Student: The target is a DUF86 domain-containing protein from Cyanobacteriota: MQSNNRDVASIWDMVQSIRRIQSFTNDQTFDEYLNDIRTISAVERQFEVLGEAARRISNEFRQAHPIIDWQRIVGLRNIVAHRYDEVRQDILWTIIHSELAPLLAQLESILPPLPNEQ

The starting antibody Fv, heavy chain (HC) and light chain (LC), is: VH: QVQLVESGPALVKPTQTLTLTCSFSGFPPTKDIVIDSWIRQPPGKALEWLALILQPDSKAYSSSLKTRLTISKDTSKSQVVLTMTNMDPVDTATYYCARALYSIEDDGITSSLWGRGTLVTVSS VL: QPVLTQPPSASGTPGQRVTISCSGSSSDIGRNVISWYQQVPGTAPKLLIYGDKPGSSGVPDRFSGSKSATSASLAISGLQSEDEADYYCAAHRRGSSDPLVFGGGTKLTVL

In silico complex, binder last:
Amino acid sequence: MQSNNRDVASIWDMVQSIRRIQSFTNDQTFDEYLNDIRTISAVERQFEVLGEAARRISNEFRQAHPIIDWQRIVGLRNIVAHRYDEVRQDILWTIIHSELAPLLAQLESILPPLPNEQ
Amino acid sequence: QVQLVESGPALVKPTQTLTLTCSFSGFPPTKDIVIDSWIRQPPGKALEWLALILQPDSKAYSSSLKTRLTISKDTSKSQVVLTMTNMDPVDTATYYCARALYSIEDDGITSSLWGRGTLVTVSS
Amino acid sequence: QPVLTQPPSASGTPGQRVTISCSGSSSDIGRNVISWYQQVPGTAPKLLIYGDKPGSSGVPDRFSGSKSATSASLAISGLQSEDEADYYCAAHRRGSSDPLVFGGGTKLTVL
């Protein structure tokens, strides 16, 4: 029970980091993003938060939720974990716009209802 | 086998619009990120990047040429198309298409292939 | 002014170690992946090095890449006559509308 609550909190952290990334890049073209070092830096930080939260998910929780592609999420984390000073923005842009929305939906599907969700 | 083939006119008159097609064949399905690019090389000169496309809607263009360039991708035909308007004799070059595969898991390139190139001459 | 500057030529004799340099700003080199391309005359370029890794299977171990904040280097040890080619550095730039830029190229002659 205690470890399951920490796993749920980590999932919530992943959801929030994904929502922030999407909010930061909303209404930008790729060309605009490439010229926006402030947004690039904020996005990179949120990918670090995402990766840290994903690392905290227990093996037991992963096995209990096999619909989530945990191997892919670990792969997304690797983009920023050890080589973030050489992060390619064309790669991040593709991840943001092709990977994050499906992942967000999967993560939201396994969260318990929040107290204030009316 | 795996192949990229550039096609288009060998001769273009000044002011005309150039359309080049890159046809891809033999590429297996992949979870890797696909980066398709056009690069040109004037005779005896350096490589110059022109444009790239990662998703049908994710495109970037050389800042010096972007008002003249359009790139598009048709995944059903396995083709990437470059259009360059208002051609000039200085645009005479060999035009290459290239495909790179980026592995998220490996944080790196797993494949990078170039076509053999097509020479486009711009002359009256 | 070019974003990446390479010497126009380099030379060596078989068996020697040769380095080819690529200079630029810290924003164009230090925080970016640098790749190296080999172009044998009459052929398309081939990705030789991506960062510190070979760009494909079949790239000999004698090719290696390294970089600092404002410079990148391609090293070729045990130089062979088939290494005679043009070599281009390229940067996958962060925070620029031109996410890929090539250096001017270096013609390597094997004496």

Tutor: Every structure and binding effect we discuss is a computational prediction, not a measurement.

Student: Numbering sequentially along each chain, HC I104 in CDR-H3 lies against the target's R72, G75, L76, I79 and I95. Would dropping HC I104T from the panel mean missing a better binder?

Tutor: No, drop it; predicted binding declines. Threonine keeps only the contact with I79, although HC P56 picks up the target's H97. A shorter, more polar side chain probably cannot cover this largely hydrophobic patch.

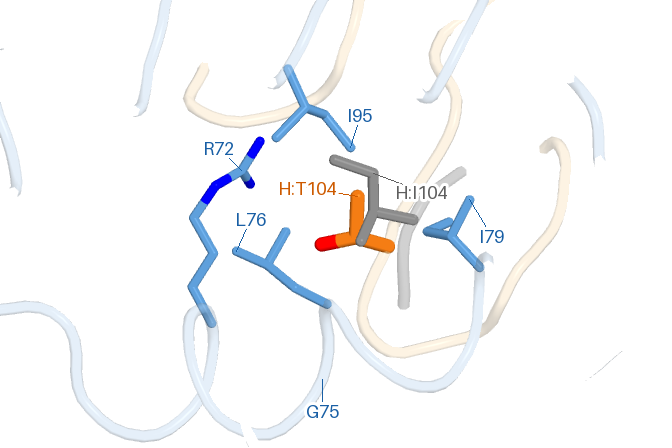
HC I104T beside target R72, G75, L76, I79 and I95, with the old side chain gray, the new one orange and target residues blue. These views use one predicted model apiece and draw its polar contacts as dashes; a bond that most other predictions lack is treated as absent in the text.

Student: LC G95 in CDR-L3 only grazes the target's L34, N35, I40 and Q89. How does LC G95S change binding?

Tutor: It boosts predicted binding, and this mutant becomes the incumbent. Serine just brushes L34, so contacts don't explain the gain. Replacing a flexible glycine may steady the loop.

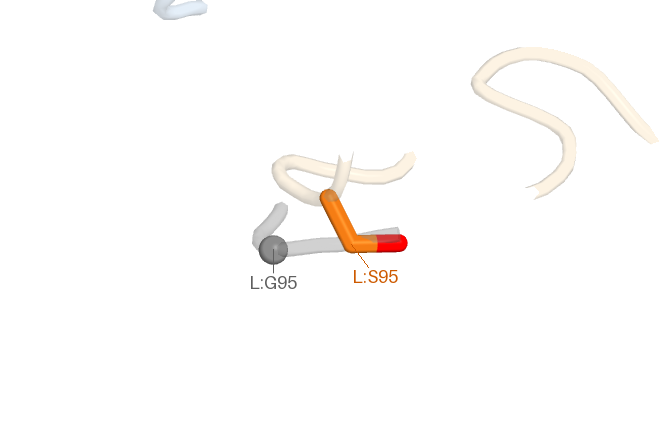
LC G95S, with the old binder laid onto the new pose and no target residue near enough to draw.

Student: HC Y102 in CDR-H3 rests on the target's I91. How does HC Y102Q affect the thermodynamic favourability of binding?

Tutor: It goes down sharply in the prediction. The mutant has no reliable modelled pose, so its contacts can't be read. Glutamine's long, polar side chain may suit this nonpolar spot poorly, but that is a guess.

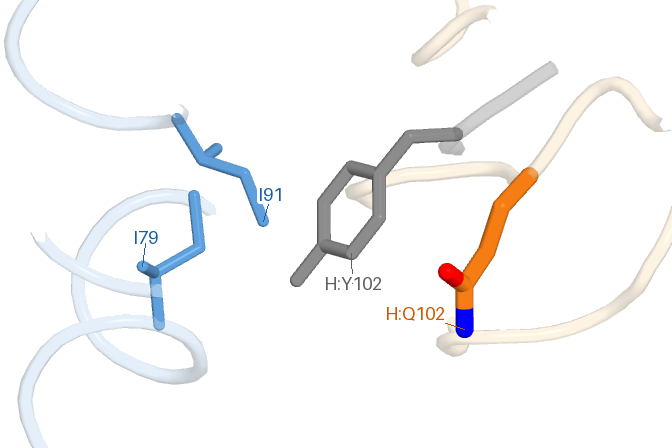
HC Y102Q with target I79 and I91.

Student: LC V33 in CDR-L1 touches the target's E86. Give me a call on LC V33A: keep, cut, or indifferent?

Tutor: Indifferent; computed binding is flat. Alanine meets the target's Y84 instead, while LC R31 gains a salt bridge to E86, perhaps making up for the lost valine contact. The incumbent stays.

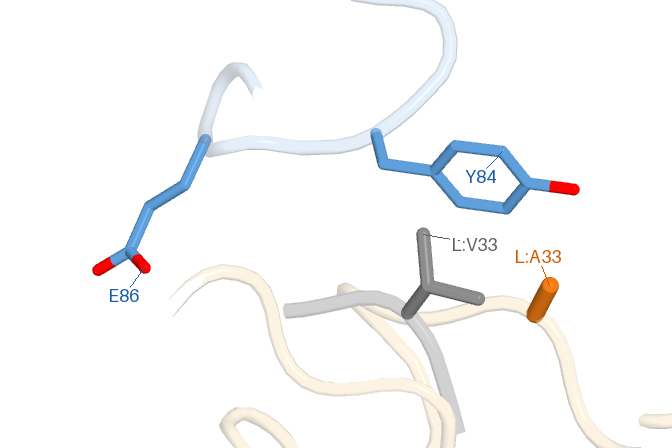
LC V33A with target Y84 and E86.

Student: HC D32 in CDR-H1 has only a glancing contact with the target's R72. If I skip HC D32R, do I miss a better binder?

Tutor: No, it is predicted to bind about the same. The arginine also stays at the fringe of R72, probably too loosely engaged for the charge reversal to matter.

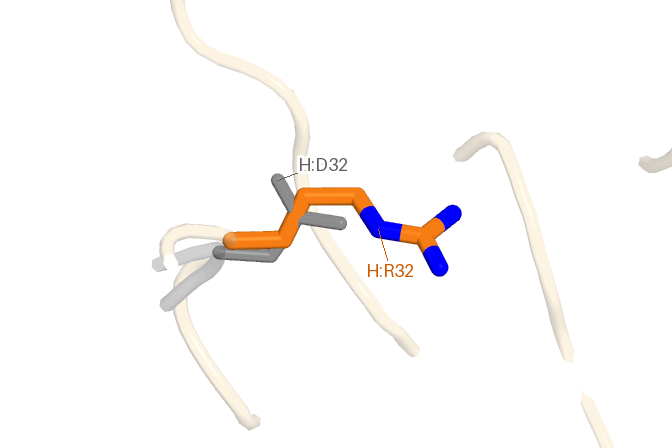
HC D32R, with no target residue close enough to show.

Student: LC G30 in CDR-L1 skims the target's Y84. What does LC G30P do to binding?

Tutor: It leaves modelled binding as is. Proline lightly brushes the target's Y84 and D85. The loop apparently accepts a compact, rigid residue here without profiting from it.

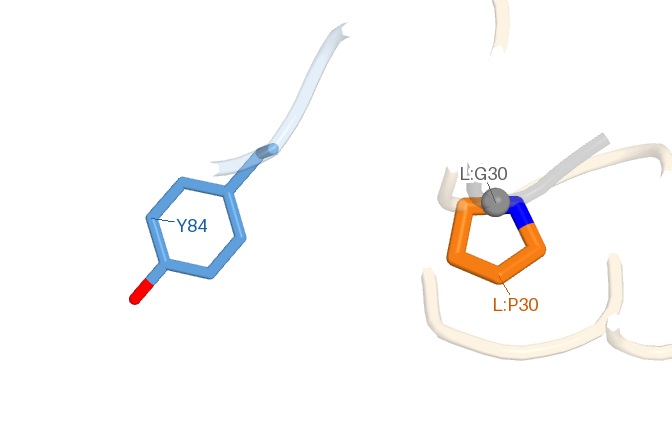
LC G30P with target Y84.

Student: Next door, LC R31 makes slight contact with the target's Y84, D85 and E86. What happens to the favourability of binding with LC R31I?

Tutor: It is essentially unaffected in the prediction. Isoleucine settles against Y84 and D85. The closer packing may offset the loss of a positive charge near that acidic loop.

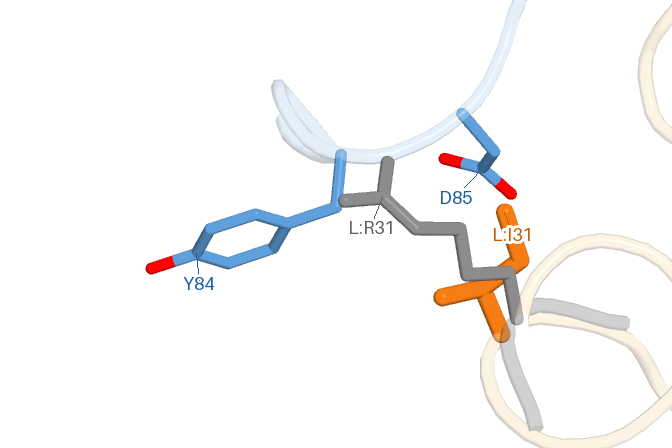
LC R31I with target Y84 and D85, the old binder superimposed on the new pose.

Student: HC L54 in CDR-H2 sits against the target's D90. Keep, cut, or indifferent on HC L54Q?

Tutor: Indifferent; expected binding holds level. Glutamine hydrogen-bonds to the target's T94 and LC V33 gains contact with its R88, but HC E105 loses its salt bridge to target R72. These changes plausibly cancel, and leucine stays.

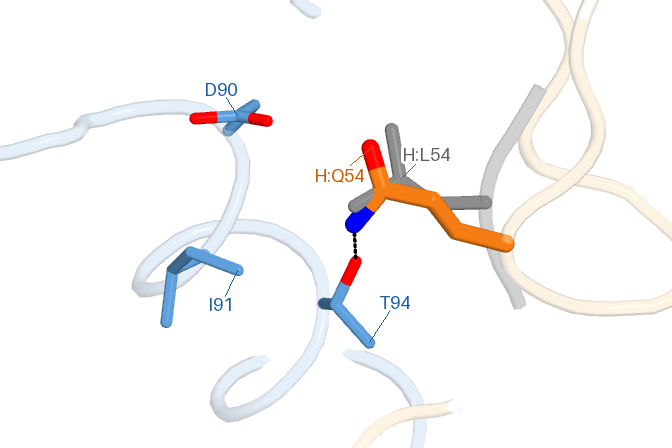
HC L54Q with target D90, I91 and T94.

Student: LC N32 in CDR-L1 lies at the edge of the target's D85 and E86. Would leaving out LC N32S cost me a better binder?

Tutor: Yes, keep it; it is predicted to bind better and joins LC G95S in the incumbent. Serine itself only grazes E86. The gains appear on the other chain: HC L54 and S58 meet the target's F30, and HC S58 hydrogen-bonds to its W93. The smaller side chain may let the whole Fv seat itself differently.

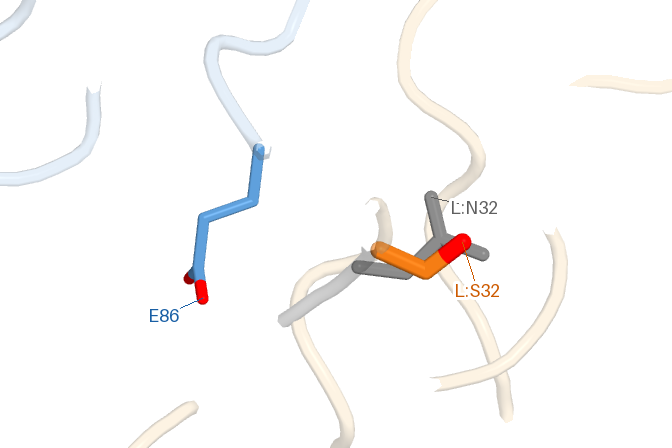
LC N32S with target E86.

Student: HC T110 in CDR-H3 has no consistent contact with the target. Briefly, how does HC T110E change binding?

Tutor: It boosts computed binding, so we carry it forward. Glutamate has no consistent contact either, but the interface rearranges. HC A60 meets target F30, LC R94 hydrogen-bonds to target S41, and LC S95 to the backbone of target L34. Meanwhile, LC H92 loses its hydrogen bond to target R88, and LC R94 loses backbone-directed bonds to target Y84 and Q89. The benefit seems indirect, and these trades don't fully explain it.

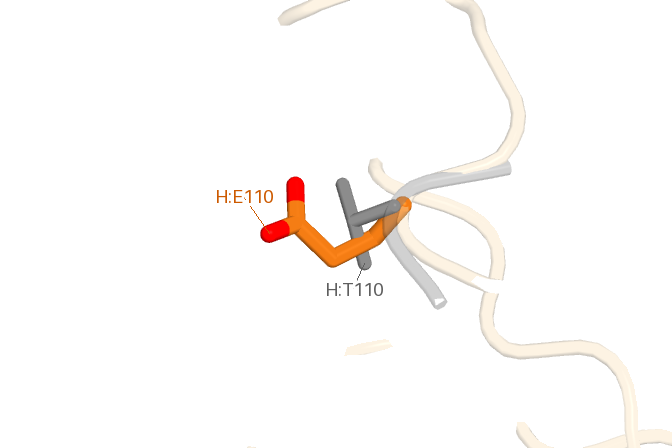
HC T110E, with no target residue within drawing range.

Student: Back to LC G30, which now skims the target's Y84 and E86. How does LC G30Y affect the favourability of binding?

Tutor: It goes down, by prediction. Tyrosine brushes the target's R83 through E86 without settling against any of them, though HC I33 gains contact with target I95. Since proline was tolerated, the ring's bulk seems a likelier problem than the loss of glycine. The incumbent stands.

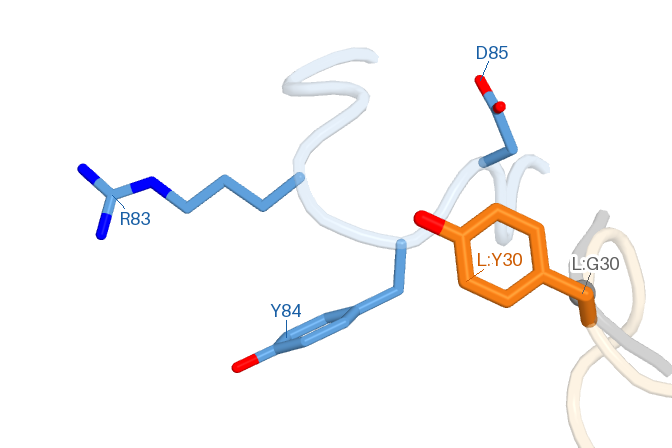
LC G30Y with target R83, Y84 and D85.

Student: LC R94 in CDR-L3 lies along the target's I40, E44 and D85, with a hydrogen bond to S41 and a salt bridge to E44. What's your call on LC R94K?

Tutor: Cut; predicted binding worsens greatly. Lysine keeps the E44 bridge and touches Q89, but loses I40, D85 and the S41 bond. HC I33 again reaches target I95. Charge alone appears insufficient: arginine's broad, flat guanidinium can pack and donate hydrogen bonds in ways lysine's amine cannot.

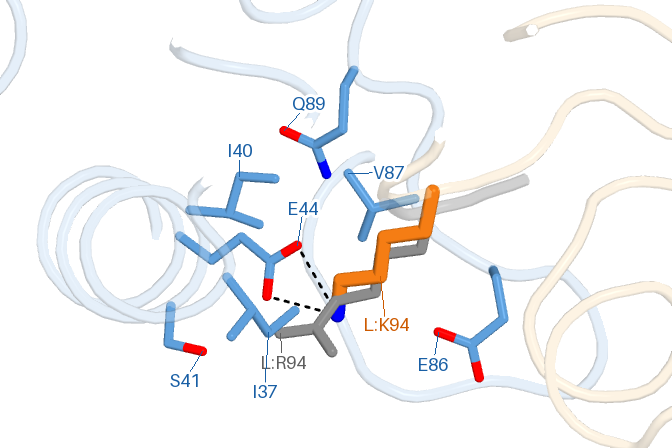
LC R94K with target I37, I40, S41, E44, E86, V87 and Q89.

Student: LC S95 now hydrogen-bonds to the backbone of the target's L34. If I pass over LC S95E, am I missing a better binder?

Tutor: No, drop it; modelled binding declines. Glutamate touches the target's I37 instead of bonding to L34. LC S96 also loses its backbone bond to L34, LC R94 its bond to target S41, and HC Y102 its contact with target I79. HC I33 meets target I95 and LC H92 regains its bond to target R88, but that doesn't compensate. A longer, charged side chain probably displaces a loop that serine fits snugly.

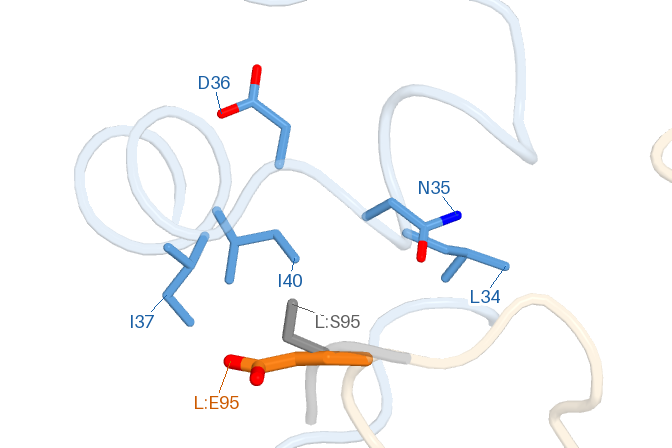
LC S95E with target L34, N35, D36, I37 and I40.

Student: HC Y102 rests on the target's I79 and I91 in the incumbent. In short, how does HC Y102S change binding?

Tutor: It leaves predicted binding about where it is, so tyrosine stays. Serine keeps I91 and loses I79, while HC I35 meets target D90 and HC E110 forms a salt bridge with target R88, possibly compensating. So the ring isn't indispensable, and polarity alone can't explain glutamine's result. Size may matter, but glutamine was tried in an earlier incumbent.

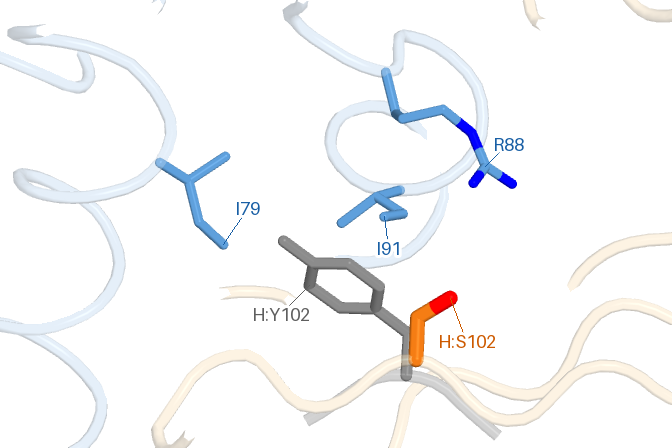
HC Y102S with target I79, R88 and I91.

Student: Which design comes out best overall?

Tutor: The one carrying LC G95S + LC N32S + HC T110E. It is predicted to bind far better than the start, with a confidently modelled interface: VH: QVQLVESGPALVKPTQTLTLTCSFSGFPPTKDIVIDSWIRQPPGKALEWLALILQPDSKAYSSSLKTRLTISKDTSKSQVVLTMTNMDPVDTATYYCARALYSIEDDGIESSLWGRGTLVTVSS VL: QPVLTQPPSASGTPGQRVTISCSGSSSDIGRSVISWYQQVPGTAPKLLIYGDKPGSSGVPDRFSGSKSATSASLAISGLQSEDEADYYCAAHRRSSSDPLVFGGGTKLTVL

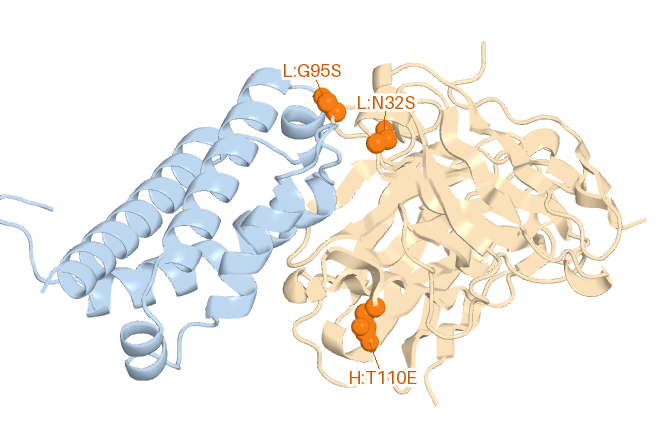
The whole final complex, target pale blue and binder pale orange, with side chains that differ from the start as orange spheres.

Student: What does this target want from a binder?

Tutor: The predictions favor arginine at LC 94, engaging the target's I40, S41, E44 and D85, and a sizeable hydrophobic residue at HC 104, covering the patch around target L76, I79 and I95. They favor serine at LC 95, where the loop hydrogen-bonds to the backbone of target L34, and serine at LC 32 and glutamate at HC 110, both apparently acting indirectly.

The modelled interface also includes HC I33 and Y102 on target I91, and CDR-H2 on target F30, W93 and H97. Around these lie salt bridges, including HC E105 to target R72, HC K66 to target D31 and LC K67 to target E86, though those binder residues were never varied.

HC 32, HC 54, LC 31 and LC 33 tolerate the substitutions tried, as LC 30 does proline and HC 102 serine. The predictions argue most strongly against lysine at LC 94 and glutamine at HC 102, and also against threonine at HC 104, tyrosine at LC 30 and glutamate at LC 95.